Target, a PucR family transcriptional regulator from Tissierellia (possibly a single domain): MENIKQKSFRKSYNKIYHLLKEPDGEELIDTLKVYLESESNSNIAAKKLFIHSNTVRYRIAKIQQICGIDLEDPMERLKIEISLKFIDLFNGESRE

Starting nanobody, numbered sequentially along the chain: EVQLVESGGGLVQAGGSLRLSCVASGIDISGKNMAWYRQPPGNERDWVATIYKEIPIYADSVKGRFTVSRDNAKNTLYLQMNSLEPEDTATYYCWDLKNKIWGQGTLVTVSS

Folding the sequences together gives this model.
């Protein structure tokens, strides 16, 4: 019954999946996306989100704690960024 | 005023089924990210399921037994609960991830 695509998707999802358990999970995911698009710079992300940079820093710290990830590690950043793009494409949400 | 109102809870025997409803008013939940949580007596609120970008995701403890769905015409989120177990006993809450609104909850009691 479980298909290979669903199993592969779950494995790619695994670290960010913990954000979907959180009541503020949508807000955290949106912040993470903009942060990674902003060269992992809280000040740049804050300008794009129209919020204070301390709020971005707080949310990024919370994401790292919840997911057990280190966004200072370039390999972890890349894996997370790829996972987020797959979620958008797989769900049909994209520029297209 | 935005409200979420859960219903459909009750007393059910182990192995039984219930369908919970969460009726939204003041907002349209079509396409919105929604979730179910539960709070067992004397314990913290636990995550049950989320619909995120139209994909349902479940806690391991309920996977295969619970199904979340939505009826846009009735502006209602559902949780179909099958093969209920005593550890499913809790007050169940729906949650709107964007508007950050909880319902008042509906109590489910599963007897052994």
């Amino acid at each position: 019954m479980e298909n290979i695509k669903q199993k592969s998707f779950r494995k790619s999802y695994n670290k960010i999946y913990h954000l979907l358990k959180e009541p503020d999970g949508e807000e955290l995911i949106d912040t993470l996306k903009v942060y990674l698009e902003s060269e992992s710079n809280s000040n740049i992300a804050a300008k794009k989100l129209f919020i204070h940079s301390n709020t971005v820093r707080y949310r990024i710290a919370k994401i790292q704690q919840i997911c057990g990830i280190d966004l200072e590690d370039p390999m972890e950043r890349l894996k997370i960024e790829i996972s987020l793009k797959f979620i958008d494409l797989f769900n049909g949400e994209s520029r297209e | 005023e935005v409200q979420l109102v859960e219903s459909g809870g009750g007393l059910v025997q182990a192995g039984g089924s219930l369908r919970l409803s969460c009726v939204a008013s003041g907002i349209d939940i079509s396409g919105k990210n929604m979730a179910w949580y539960r709070q067992p007596p004397g314990n913290e609120r636990d995550w049950v399921a989320t619909i995120y970008k139209e994909i349902p995701i479940y806690a391991d403890s309920v996977k295969g037994r619970f199904t979340v769905s939505r009826d846009n015409a009735k502006n209602t989120l559902y949780l179909q609960m099958n093969s209920l177990e005593p550890e499913d006993t809790a007050t169940y809450y729906c949650w709107d991830l964007k508007n950050k609104i909880w319902g008042q909850g509906t109590l489910v009691t599963v007897s052994s």

The site spanned helical and loop residues of the target. Nanobody CDR2 lay against a largely hydrophobic patch including target Phe9, Tyr17, Leu20, Ile29 and Phe90. Framework Tyr37 and Trp102, with Trp95 of CDR3, surrounded target Pro23, while CDR1 and CDR3 reached target Glu26 and Glu27. All structures and binding outcomes described here were computed, not measured.

The first round combined Y52F and I57M in CDR2 with L97D in CDR3, for a large predicted loss. The variant could not be placed reliably on the target. Leu97 had rested against target Glu26, so an aspartate there may have been repelled, although no mutation was tested separately.

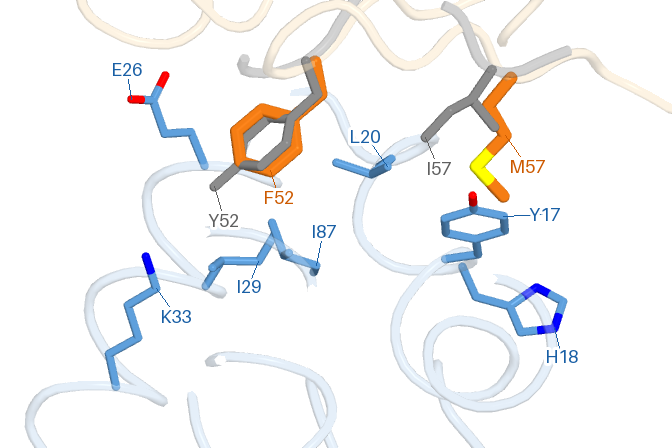
Y52F and I57M near target Tyr17, Leu20 and Ile29, with old side chains in gray, new ones in orange and target residues in blue. The close-ups each come from a single predicted structure, whose polar contacts are dashed; the text counts only contacts that most of the models share.

With N33H, Y52N and L97F, predicted binding was sharply reduced, and no dependable binding mode emerged. In the parent, CDR1 Asn33 hydrogen-bonded to target Glu26 and Tyr52 covered target Leu20 and Ile29. A small polar asparagine would be expected to cover that hydrophobic pair poorly.

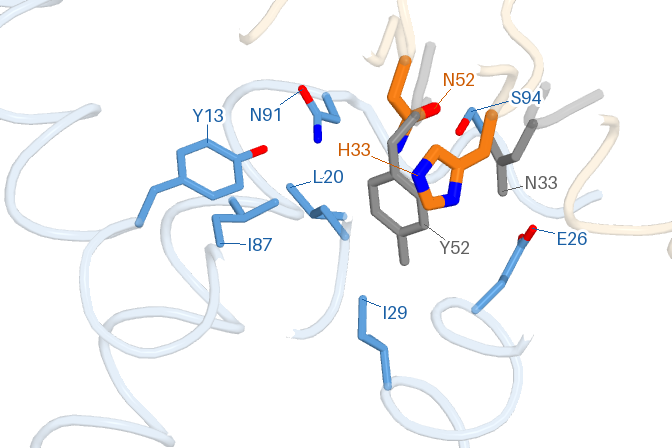
Y52N and N33H with target Leu20, Glu26 and Ile29.

Y52L alone was predicted to bind far worse. The model no longer settled on an orientation, which suggested that hydrophobicity was insufficient at this position. Leucine lacks the reach and flat face of the ring that had met target Leu20 and Ile29.

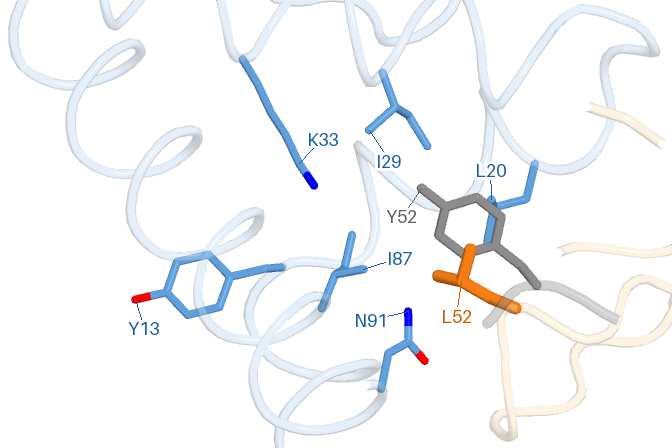
Y52L with target Tyr13, Leu20 and Ile29.

The next round introduced T50I, I55L and L97M, and the modelled interface deteriorated severely, leaving the complex uncertain. Thr50 of CDR2 had hydrogen-bonded to the backbone of target Leu20, which an isoleucine side chain cannot do. Ile55 had touched target Phe9, Phe90 and Asn91. The contributions could not be separated.

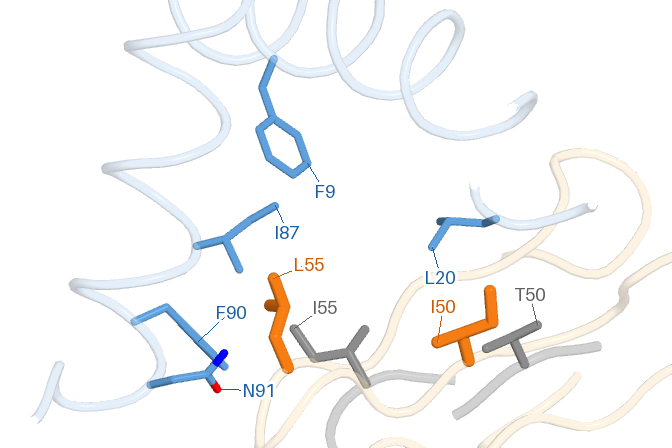
I55L and T50I with target Phe9, Leu20, Phe90 and Asn91.

T50V, I55H and Y58F together produced a large predicted loss, again without a trustworthy structure. Valine resembles threonine in shape but lacks the hydroxyl for bonding to target Leu20, and histidine brought polarity to a position beside target Phe9 and Phe90. Either could have mattered; Tyr58 had only grazed target Tyr17.

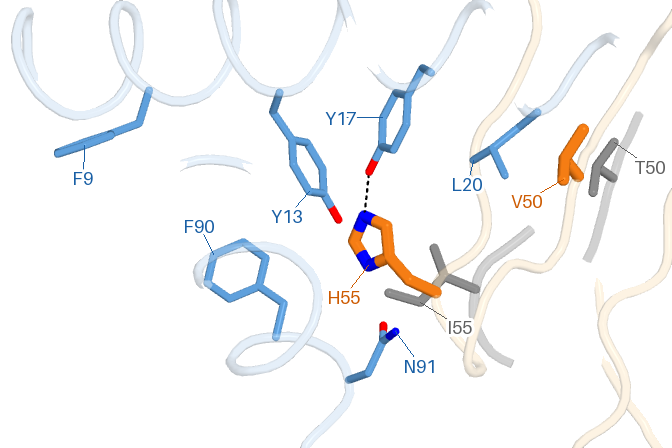
I55H and T50V with target Phe9, Leu20 and Phe90.

After L97A, predicted binding was greatly reduced and the nanobody's position was ill defined. Alanine is probably too short to maintain the contact that Leu97 made with target Glu26, implying that bulk mattered here.

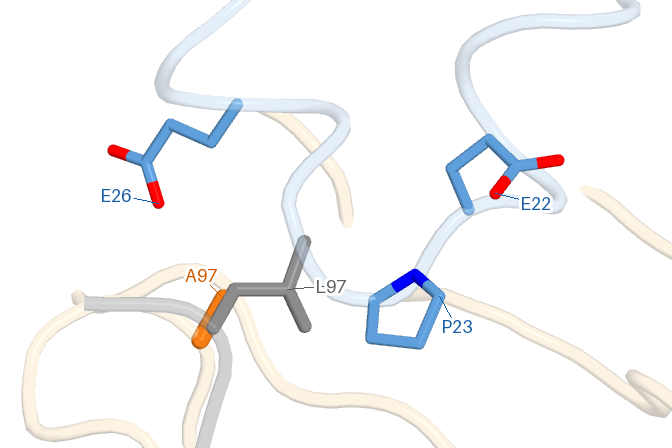
L97A with target Glu22, Pro23 and Glu26.

The pair I57F and W95M left predicted binding essentially unchanged. Phe57 contacted target Tyr17 and Leu20, as isoleucine had. Met95 stayed against target Pro23 but lost the tryptophan's hydrogen bond to its backbone. Elsewhere, nanobody Lys100 gained contact with target Asp24 and Leu97 left target Glu26. The mutations may have been individually neutral or compensating, and neither was kept.

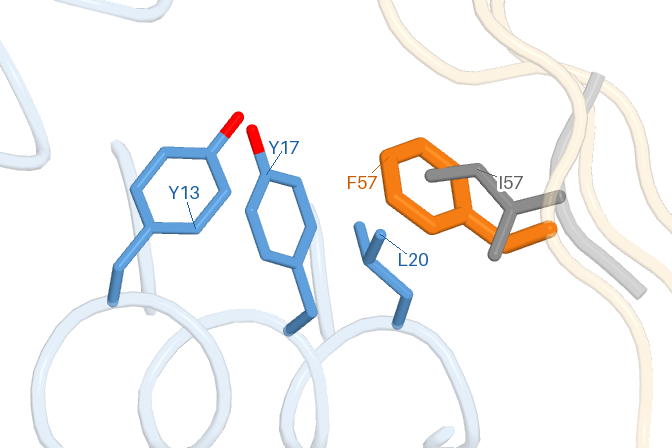
I57F with target Tyr13, Tyr17 and Leu20.

L97F on its own gave a predicted gain and became the parent. Whereas leucine had met only target Glu26, phenylalanine also reached Pro23. Aromatic faces stack well against proline rings, a plausible source of the improvement. The earlier loss with L97F therefore probably arose from the accompanying N33H or Y52N.

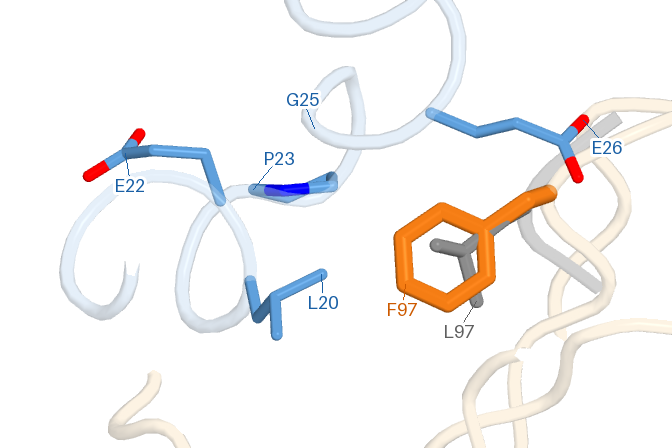
L97F with target Pro23, Gly25 and Glu26.

Y52F was predicted to bind worse than this parent. The ring retained target Leu20 but exchanged Ile29 for Phe9 and Ile87, and nanobody Lys53 moved away from target Lys33. No hydrogen bond had been identified for the tyrosine hydroxyl, so the contacts did not fully explain the loss. It was nevertheless milder than with leucine, consistent with a preference for an aromatic ring.

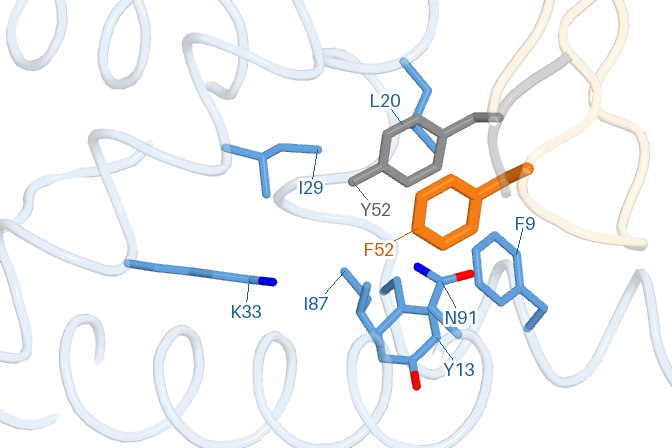
Y52F with target Phe9, Leu20, Ile29 and Ile87.

Combining K53M, W95V and F97H greatly reduced predicted binding, and no credible complex was obtained. Methionine could not preserve the parent's salt bridge from Lys53 to target Asp88. The other two mutations replaced rings lying against target Pro23 with smaller side chains, so several causes were possible.

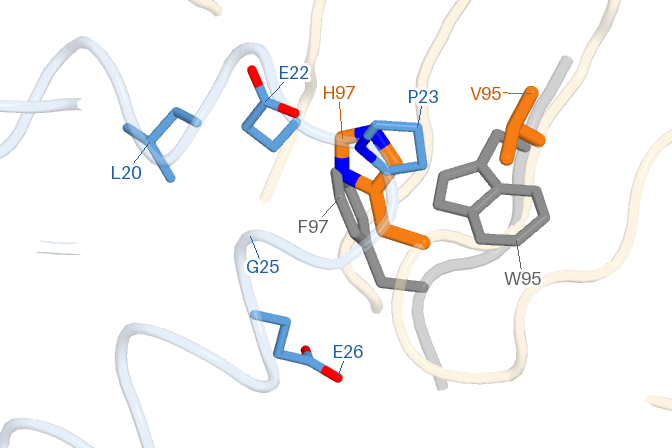
F97H and W95V, superposed on the parent's pose, with target Pro23 and Glu26.

With Y52R, the modelled interface deteriorated markedly. Arginine formed a salt bridge with target Glu26, but gave up Leu20 and Ile29 and brought its positive charge close to target Lys33. Nanobody Ile57 also lost contact with target Tyr13. The new ion pair apparently could not make up for uncovering the hydrophobic patch.

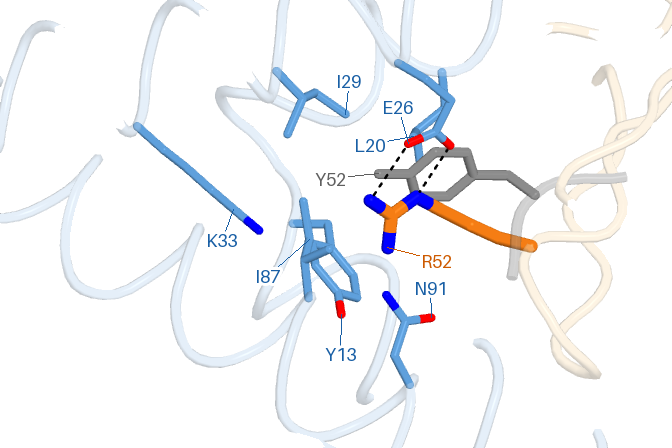
Y52R with target Leu20, Glu26, Ile29 and Lys33.

Three CDR2 mutations, Y52P, I55R and I57T, led to a large predicted loss, with no convincing arrangement of the chains. Proline removed the ring over target Leu20 and Ile29, arginine put a charge where Ile55 had met target Phe9, and threonine added polarity beside target Tyr13, Tyr17 and Leu20. All three plausibly suited this nonpolar surface poorly.

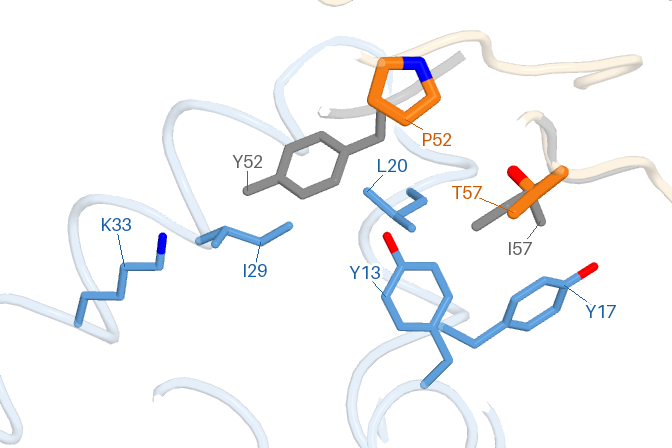
I57T and Y52P, superposed on the parent's pose, with target Tyr13, Tyr17, Leu20 and Ile29.

When I55L was paired with I57V, predicted binding improved, and both were carried forward. Val57 kept the isoleucine's contacts with target Tyr13, Tyr17 and Leu20. Position 55 shifted from target Phe9 to Tyr13, Ile87 and Phe90, and nanobody Tyr52 added contact with Ile87. The backbones of nanobody residues 52, 54 and 55 gained hydrogen bonds to target Asn91, while Lys53 drew away from target Lys33. CDR2 seemed to have seated more closely, although neither mutation could be credited alone.

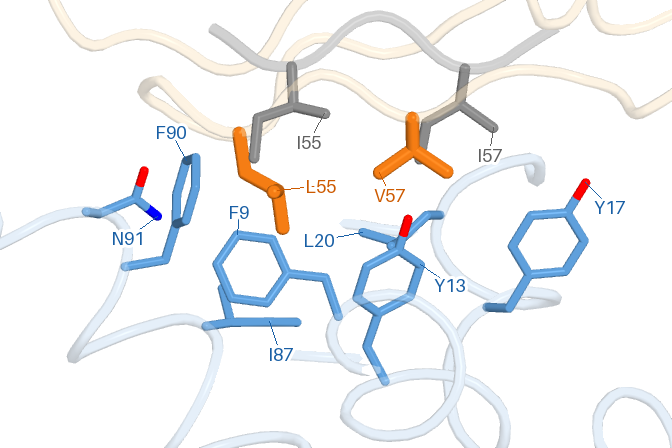
I57V and I55L with target Tyr13, Leu20, Ile87, Phe90 and Asn91.

The single mutation W95L was predicted to bind much worse. Leucine still touched target Pro23 but could not hydrogen-bond to its backbone. The salt bridge between nanobody Lys100 and target Glu27 also disappeared, while Leu55 gained contact with target Phe9. Because methionine had lost the same hydrogen bond without a net penalty, albeit alongside I57F in an earlier parent, side-chain shape or the lost salt bridge may have contributed.

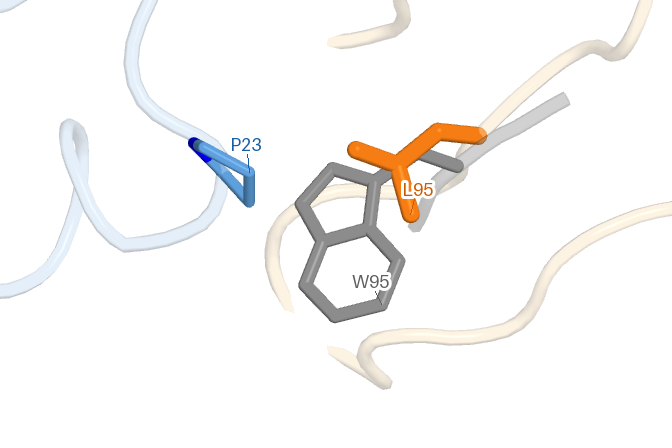
W95L with target Pro23.

E54Q, P56L and K98H yielded a predicted gain, and this variant became the parent. Glu54 had made a backbone hydrogen bond to target Asn91, whereas Gln54 lay against Phe90 and Asn91. Pro56 had touched target Phe90; Leu56 instead formed a backbone hydrogen bond to target Gln6, perhaps helped by the amide hydrogen that proline lacks. Position 98 in CDR3 remained peripheral to target Glu26. Nanobody Lys53 regained its salt bridge with target Asp88 but again approached Lys33, and residues 52 and 55 lost their bonds to target Asn91. The benefit could not be assigned to one mutation.

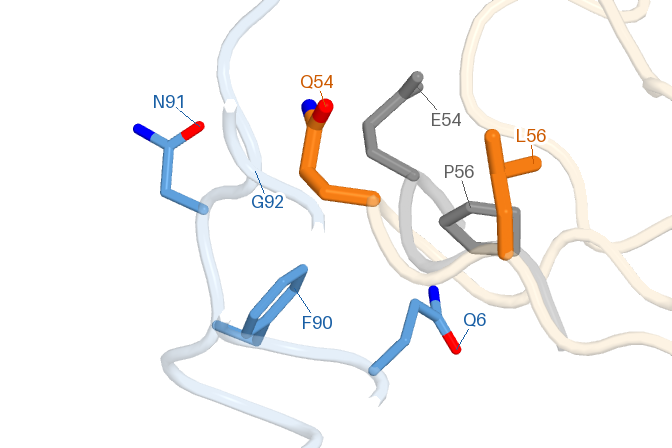
E54Q and P56L with target Gln6, Phe90 and Asn91.

For K53R with F97H, predicted binding was steeply reduced and the docking was unreliable. Arginine preserved the charge that had paired with target Asp88, though with a bulkier group near target Lys33. The more polar histidine may have been a poorer partner for target Pro23 than phenylalanine, but it was never tested alone.

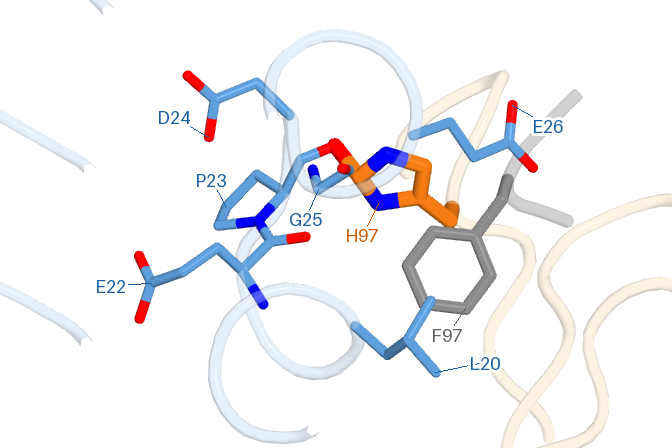
F97H with target Pro23, Gly25 and Glu26.

L56V and F97R caused a large predicted loss, with the binding mode unresolved. Valine could in principle retain the backbone bond to target Gln6, although its branching might constrain the loop. Arginine offered a charge complementary to target Glu26 but removed the aromatic ring from Pro23. Either mutation could have been responsible.

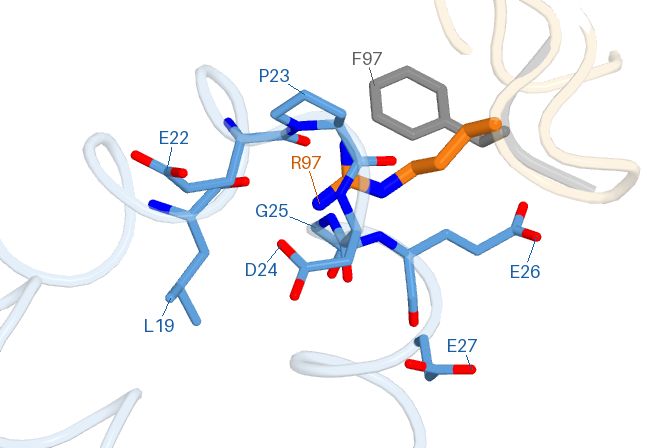
F97R, superposed on the parent's pose, with target Pro23, Glu26 and Glu27.

The best design overall carried E54Q, I55L, P56L, I57V, L97F and K98H. It had a confidently modelled interface and was predicted to bind far better than the starting nanobody.

Final sequence: EVQLVESGGGLVQAGGSLRLSCVASGIDISGKNMAWYRQPPGNERDWVATIYKQLLVYADSVKGRFTVSRDNAKNTLYLQMNSLEPEDTATYYCWDFHNKIWGQGTLVTVSS

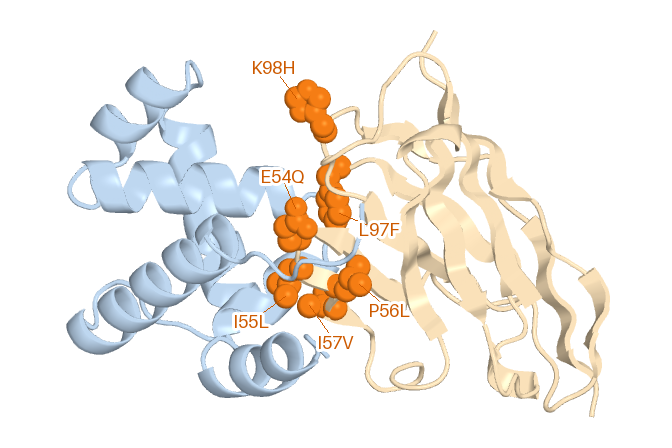
The final complex, with the target in pale blue, the nanobody in pale orange and side chains differing from the start as orange spheres.

The predictions favored a binder that covered two regions of this target. Around target Pro23, they favored large aromatics, notably Trp95 and Phe97, supported by framework Tyr37 and Trp102. Over target Leu20, Ile29, Ile87 and Phe90, they favored tyrosine at position 52, with hydrophobic Leu55 and Val57 alongside. The best model also held hydrogen bonds from nanobody Asn33, Tyr37, Thr50 and Leu56 to target Glu26, Lys21, Leu20 and Gln6, respectively. Salt bridges linked nanobody Lys53, Asp60 and Lys100 to target Asp88, Arg10 and Glu27, although none of these polar interactions was tested in isolation. The clearest changes to avoid were replacing Tyr52, especially with a nonaromatic residue, shortening position 97 to alanine, and substituting leucine for Trp95. Trading hydrophobic coverage for charge was also disfavored, even where a salt bridge formed.